Minibinder mutations against a bacterial SCP domain-containing protein

The target is a bacterial SCP domain-containing protein, with the sequence: MTISSRNSIGSNLTVQEVQQLIRLHNKARTDAGVMPVIWSKNLSIYAQQWADDLASIDCDLRHRPRSGKWKQEYGENLFMGTSGYYGVADAVKSWESEKIYYHGEELNSSNCHDSGHYTQIVWKNTEQIGCAKAECDGNLIVVCNYNPPGNVLGQKPY

The starting minibinder is: MYTLEIEIGAASLEEALRLVTEEFDEQRKEYPKPNNYIALEFGGKRYYFLLTPAGLEFLKEKIREEYEKGKLDLRKVKITFIRAEDV

Co-folded model of the target and the binder:
Amino acid sequence: MTISSRNSIGSNLTVQEVQQLIRLHNKARTDAGVMPVIWSKNLSIYAQQWADDLASIDCDLRHRPRSGKWKQEYGENLFMGTSGYYGVADAVKSWESEKIYYHGEELNSSNCHDSGHYTQIVWKNTEQIGCAKAECDGNLIVVCNYNPPGNVLGQKPY
Amino acid sequence: MYTLEIEIGAASLEEALRLVTEEFDEQRKEYPKPNNYIALEFGGKRYYFLLTPAGLEFLKEKIREEYEKGKLDLRKVKITFIRAEDV
């Protein structure tokens, strides 16, 4: 899947950054033997809202909460790194680096933190991705959201 | 999320970079996940670098840059290790 007239961004990412994010996700998914994801403007808007909230409050990394106004409804990967040294490609590479901790097991509460960024990227049933970036205090924040969410306990990504 | 803040005091830039490298090596040995962070606390802000060899080199470049600008006190170099298990 390429960036096409059917997909719009929905966030502060450039077209090149969107293309990098899609390409790197789909490279990892092809390597895992699962179908590519497509870009979702709605997920990108959703991701941008959280990226902006993190940037405005304390410039710190945390997931959307389990309840309330900002409740997490989709899968979520987060990255932060000093501006000028890191870009969106580095976020995906960092998440994918957890592949070395995944050995084909069903996810559970004890193992999901070791490989969960990777397993979300390659989650077979996830169909759409939308991402955003923000900058605060000299750092780049990258947020990606995934629909349907991955990392369902008791299941495998592929 | 786990954080560990360390303050390093050095008499020279070369010593500061060596001591930062030693702390990096110790924490990387204990917590080898490459998507953990080593951060510089500077100017009231936290600058995040990945806990990887490349991230260490970026951190050292940032320390050198701010020192050469006259903005960083080698006697109080603050670094923070962050385990981002939940993000």

None of these binders has been made or tested, and all structures and binding effects are predictions.

The first step changes the binder's Glu61 to Lys and Asp86 to Ala, and in prediction it matches the incumbent, the best design so far. Lys61 only grazes target Tyr85, which the glutamate packed against. Ala86 gives up hydrogen bonds to target His63 and His113 and rests on Gly116 and His117. Its neighbors in the binder's tail pick up contacts with target His63, which may compensate. The starting design stays.

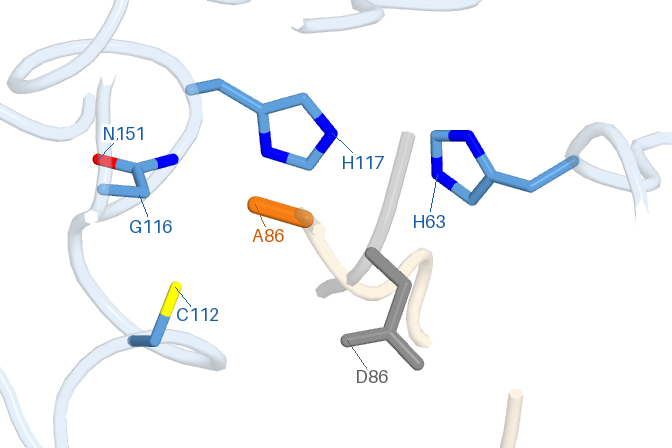
Asp86 to Ala near target His63 and His117, with the old binder laid onto the new pose, the old side chain gray, the new one orange and target residues blue. Only one of the repeated predictions is pictured each time, with dashes for its possible hydrogen bonds; the description keeps to bonds found in a majority of the models.

With Phe49 to Trp and Glu85 to Tyr, predicted binding deteriorates sharply. In the binder's third strand, Trp49 meets the same target residues as the phenylalanine: Thr82, Tyr85 and Tyr86. The new tyrosine in the tail packs on target His113 but loses a backbone hydrogen bond to it. The contacts hardly explain so large a drop, though the larger ring at 49 may fit poorly. Neither mutation is kept.

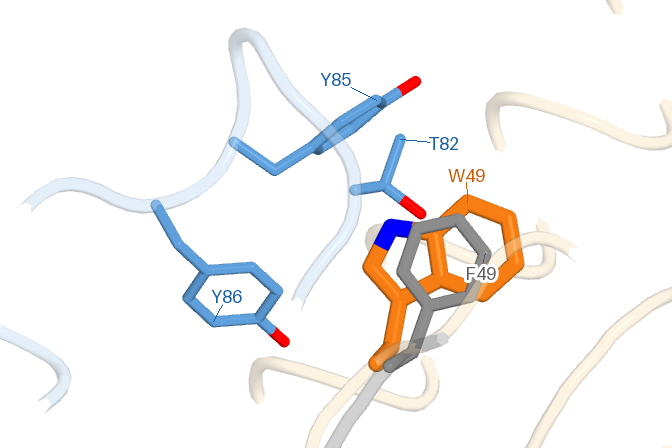
Phe49 to Trp beside target Thr82, Tyr85 and Tyr86.

The variant with Tyr37 to Ile and Tyr48 to Ser performs worse than the incumbent in the model. Tyr37, in the second strand, lay on target Leu61 and Met80 and hydrogen-bonded to the Met80 backbone, whereas isoleucine makes no lasting contact. Ser48 keeps its backbone bonds to target Thr82 and Asn139 but reaches neither Asp60 nor Met80. Removing both rings probably leaves this hydrophobic patch poorly covered, and the pair is dropped.

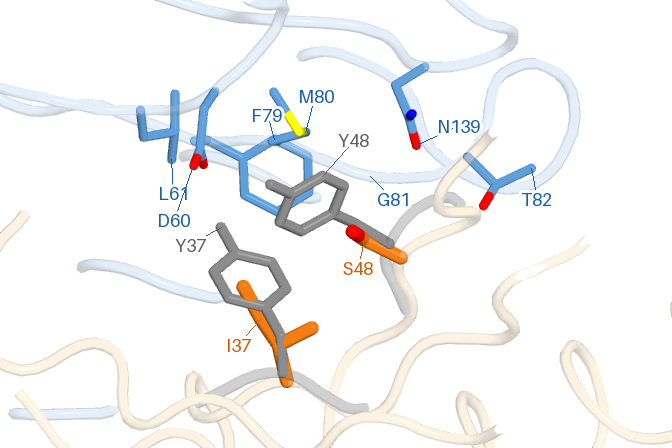
Tyr48 to Ser and Tyr37 to Ile around target Asp60, Leu61, Met80 and Thr82.

For Tyr48 to Glu and Val87 to Tyr, the predicted outcome is a large loss of affinity. Glu48 retains only the backbone bonds, and its negative charge may be unwelcome near target Asp60. The binder's unchanged Tyr37 also comes away from target Leu61 and Met80. Tyr87 adds contacts with target Arg62 and Leu78, apparently too little to compensate, so the incumbent stands.

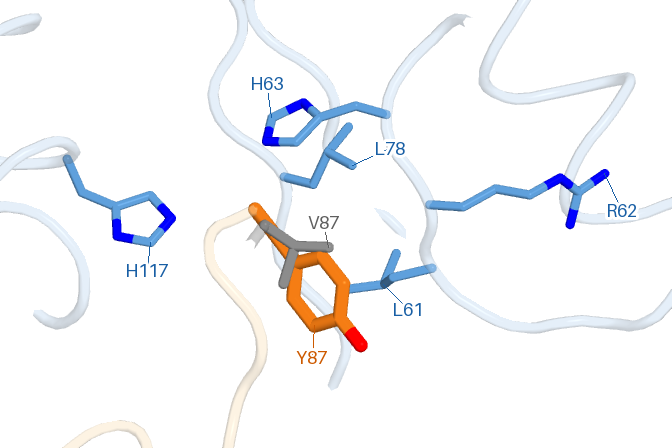
Val87 to Tyr among target Leu61, Arg62, Leu78 and His117.

With Phe58 to Leu and Glu85 to Gly, computed affinity comes out about even. Leucine, in the second helix, still packs on target Tyr85 and Tyr86, suggesting that this contact needs no aromatic ring. Gly85 loses the backbone bond to target His113, while the binder's Asp86 gains packing there. Neither mutation is carried forward.

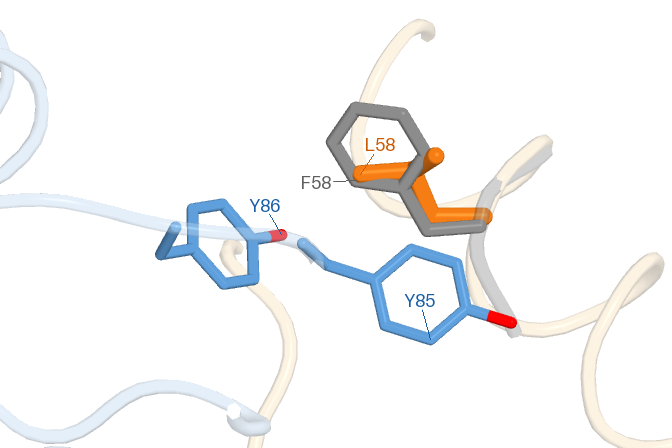
Phe58 to Leu against target Tyr85 and Tyr86.

Changing Lys45 to Tyr and Asp86 to Ser is predicted to strongly disfavor complex formation. Tyr45 loses the lysine's contact with target Asp137, where a positive side chain is a natural partner. Ser86 leaves target His63 and His113 to hydrogen-bond with Ser94 and Trp95. The whole binder sits differently, so the loss is hard to assign to either site, and both mutations are discarded.

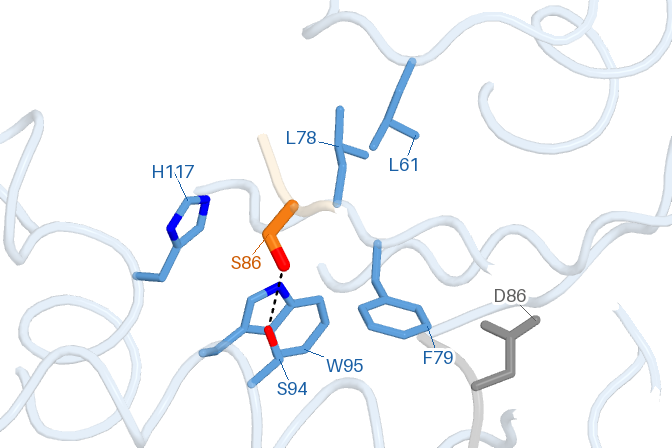
Asp86 to Ser near target Ser94, Trp95 and His117, with the old binder laid onto the new pose.

The next step, Tyr47 to Phe with Val87 to Asn, is modelled as roughly matching the incumbent. Either ring at 47 only brushes target Thr82 and the Asp137 to Asn139 stretch, so the hydroxyl seems dispensable. Asn87 preserves valine's contacts with target Leu61 and His117, adding packing on Leu78 and another hydrogen bond to His117 without evident benefit. The starting design remains.

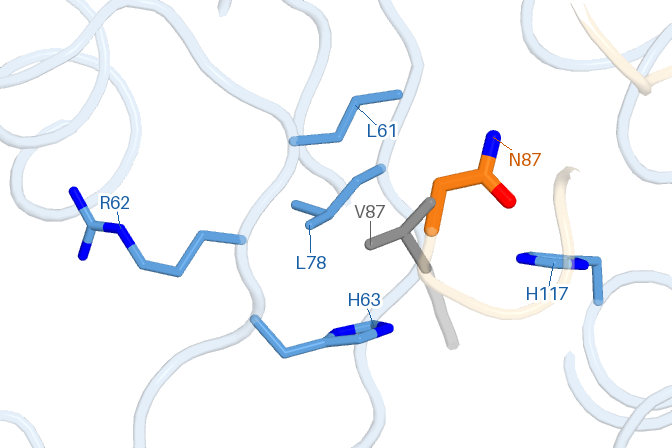
Val87 to Asn beside target Leu61, Leu78 and His117.

With Tyr47 to Phe and Tyr48 to Trp, predicted binding improves. Phe47 again makes only glancing contact. Trp48 keeps the backbone bonds to target Thr82 and Asn139 and the packing on Met80, and it lies against Asp60 where tyrosine made a hydrogen bond. Since Phe47 appeared in the previous, neutral step, the broader tryptophan ring is the likelier cause, though it is not tried alone. Both mutations enter the new incumbent.

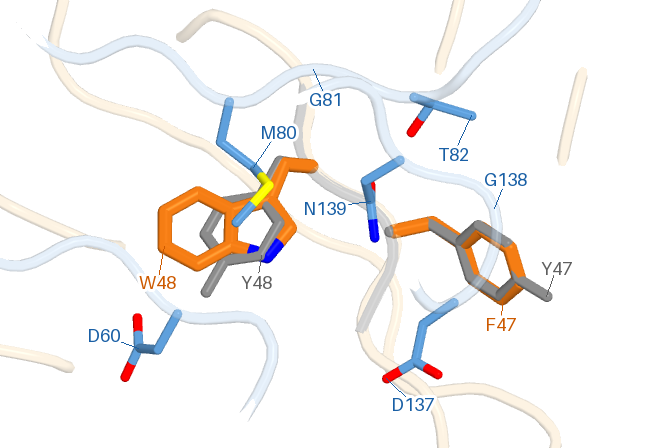
Tyr48 to Trp and Tyr47 to Phe near target Asp60, Met80, Thr82 and Asn139.

The variant with Leu50 to Trp and Glu61 to Asp performs far worse than the incumbent in the model. Trp50 keeps leucine's contacts with target Phe79, Tyr86 and Ser94 and extends to Asp90 and Lys93, perhaps because it is too large for the space. The shorter Asp61 scarcely reaches target Tyr85. The pair is dropped.

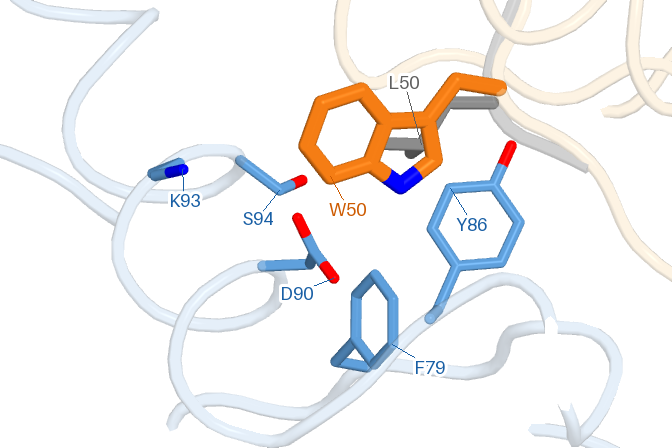
Leu50 to Trp among target Phe79, Tyr86, Asp90, Lys93 and Ser94.

For Lys33 to Leu and Phe49 to Tyr, the prediction is a steep loss of affinity. From its loop, Lys33 formed a salt bridge with target Glu98 and a hydrogen bond to the His113 backbone. Leucine can make neither and retains only the packing on target Tyr101. Tyr49 also loses contact with target Tyr86. Either change could account for the drop, and neither is kept.

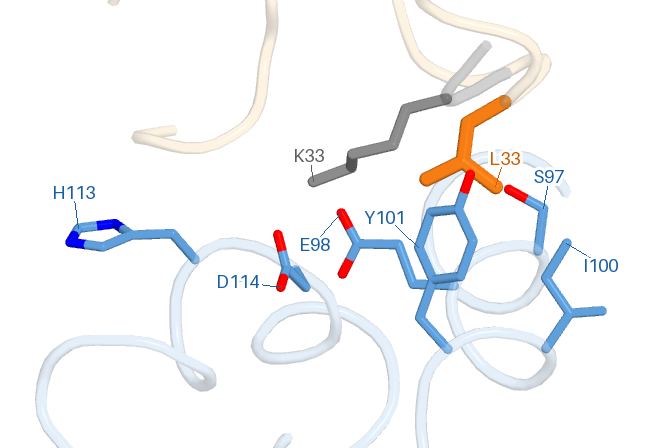
Lys33 to Leu near target Glu98, Tyr101 and His113.

With Tyr37 to Trp and Glu85 to Asn, computed affinity comes out about level. Trp37 no longer packs on target Met80 but still covers Leu61 and bonds to the Met80 backbone. A large ring with a hydrogen-bond donor thus seems to serve here in either form. Asn85 makes a backbone bond to target His113, which the incumbent's glutamate only skims. The incumbent is unchanged.

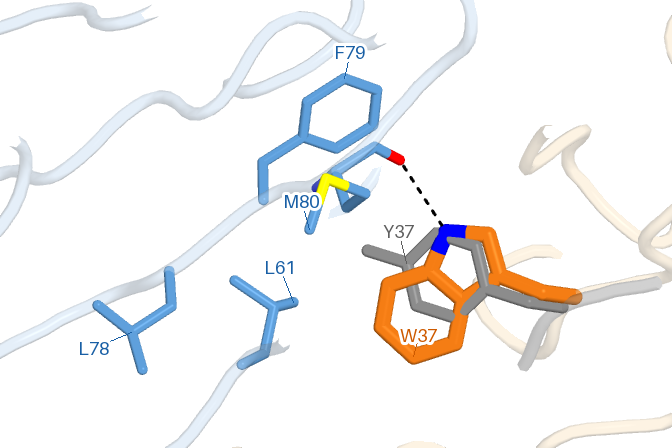
Tyr37 to Trp beside target Leu61 and Met80.

Changing Asn35 to Thr and Phe58 to Lys is predicted to favor complex formation. In the loop, Thr35 keeps the packing on target Ser94 and Glu98 and the hydrogen bond to Glu98, while losing a bond to His117. Lys58 still lies on target Tyr85 and Tyr86, where a long chain ending in a positive charge can suit aromatic rings. The binder's Pro34, Phe47 and Lys62 gain packing on target Tyr101, Thr82 and Tyr85, respectively. The benefit may come from this closer overall fit and cannot be assigned to one mutation. Both join the incumbent.

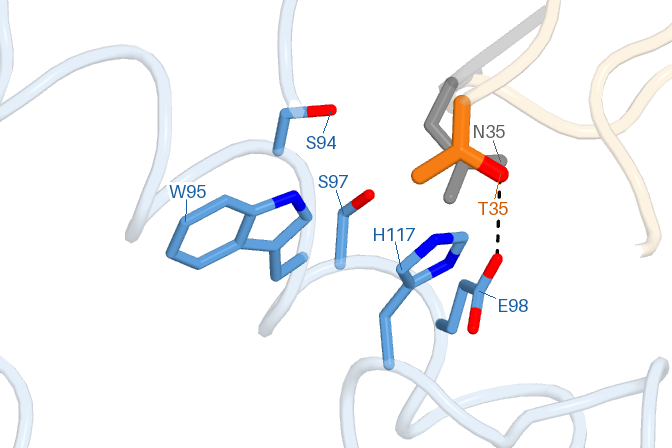
Asn35 to Thr near target Ser94, Glu98 and His117.

Asp25 to Arg with Glu61 to Asp is modelled as about equal to the incumbent. Position 25, in the first helix, makes no sustained target contact with either side chain. Asp61 again weakens the contact with target Tyr85, at no apparent cost, which points to Trp50 as the likelier problem in the earlier pairing. Neither mutation is adopted.

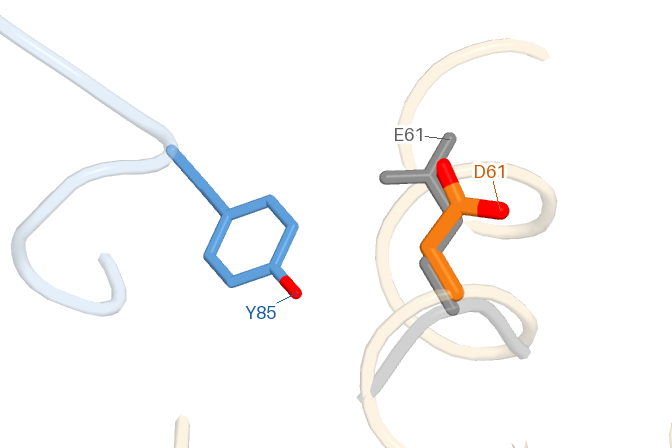
Glu61 to Asp beside target Tyr85.

With Tyr37 to Met and Val87 to Pro, predicted binding deteriorates. Met37 only grazes target Met80, losing the hydrogen bond and the packing on Leu61, much as isoleucine did. Pro87 shifts from target Leu61, Arg62 and Leu78 to Gly116 and His117, and the backbone bonds to His63 and His117 disappear. Both changes uncover target Leu61, which may explain the decline. The incumbent stays.

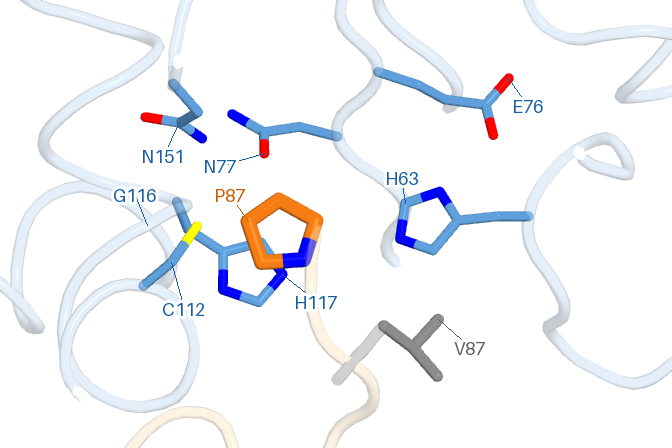
Val87 to Pro near target His63, Gly116 and His117, with the old binder laid onto the new pose.

The variant with Phe49 to Asp and Glu65 to Leu performs much worse in the model. Asp49 gains hydrogen bonds to target Thr82 and Tyr86 but no longer packs on Thr82 or Tyr85, and the neighboring Trp48 loses its backbone-to-backbone bond with Thr82. Leu65 gives up the glutamate's hydrogen bond to target Tyr85. The new polar contacts seem a poor exchange for a ring on this aromatic surface, and the pair is discarded.

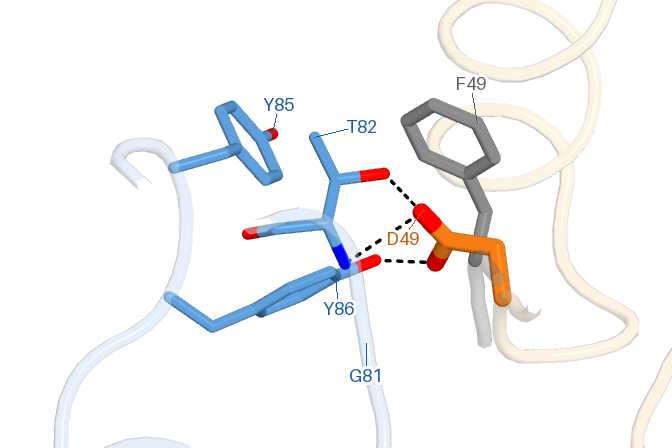
Phe49 to Asp against target Thr82, Tyr85 and Tyr86.

For Trp48 to Tyr and Lys58 to Tyr, the predicted outcome is a loss of affinity. Tyr48 regains the hydrogen bond to target Asp60 but lacks the packing on Asp60, Leu61 and Asn139 that tryptophan has in the incumbent. Tyr58 still meets target Tyr85 and Tyr86, while the binder's Lys62 and Glu65 lose their hold on Tyr85. This fits a preference for tryptophan at 48, although position 58 may contribute. Neither mutation is kept.

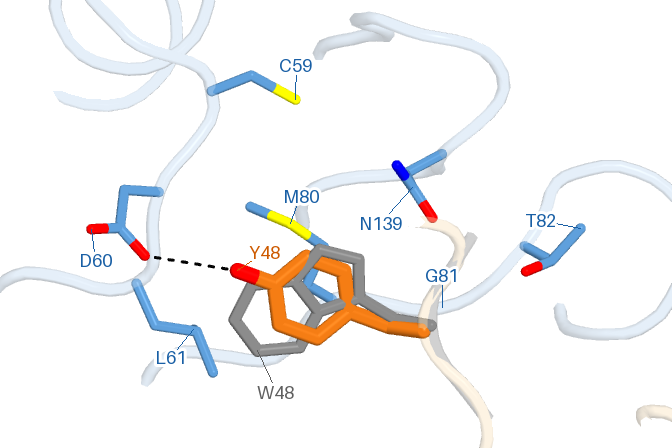
Trp48 to Tyr among target Asp60, Leu61, Met80 and Asn139.

The best design is therefore the one carrying Asn35 to Thr, Tyr47 to Phe, Tyr48 to Trp and Phe58 to Lys. It is predicted to bind far better than the start, with a confidently modelled interface. Its sequence is: MYTLEIEIGAASLEEALRLVTEEFDEQRKEYPKPTNYIALEFGGKRFWFLLTPAGLEKLKEKIREEYEKGKLDLRKVKITFIRAEDV

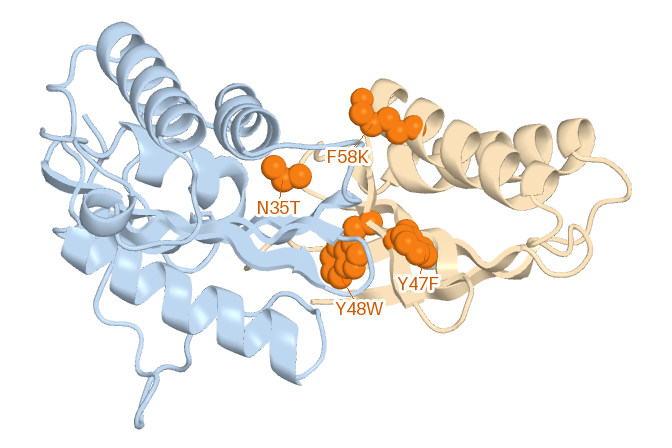
The whole final complex, with the target pale blue, the binder pale orange and side chains that differ from the start as orange spheres.

The predictions favor a binder whose third strand hydrogen-bonds through its backbone to target Thr82, Tyr86 and Asn139. Large rings at binder positions 48 and 37, preferably tryptophan at 48 and tyrosine or tryptophan at 37, cover target Leu61 and Met80. Phe49 and Leu50 suit the surface around target Tyr86, with Lys58, Lys62 and Glu65 flanking Tyr85. Lys33 and Thr35 supply a positive charge and a hydrogen bond for target Glu98, and Lys45 sits by Asp137. Binder position 61 and the tail are more forgiving, though not of every substitution.

Because the mutations come in pairs, the things to avoid are inferences. The predictions weigh against small or acidic residues at 48, nonaromatic ones at 37, tryptophan, tyrosine or aspartate at 49, extra bulk at 50, and removing the lysines at 33 and 45.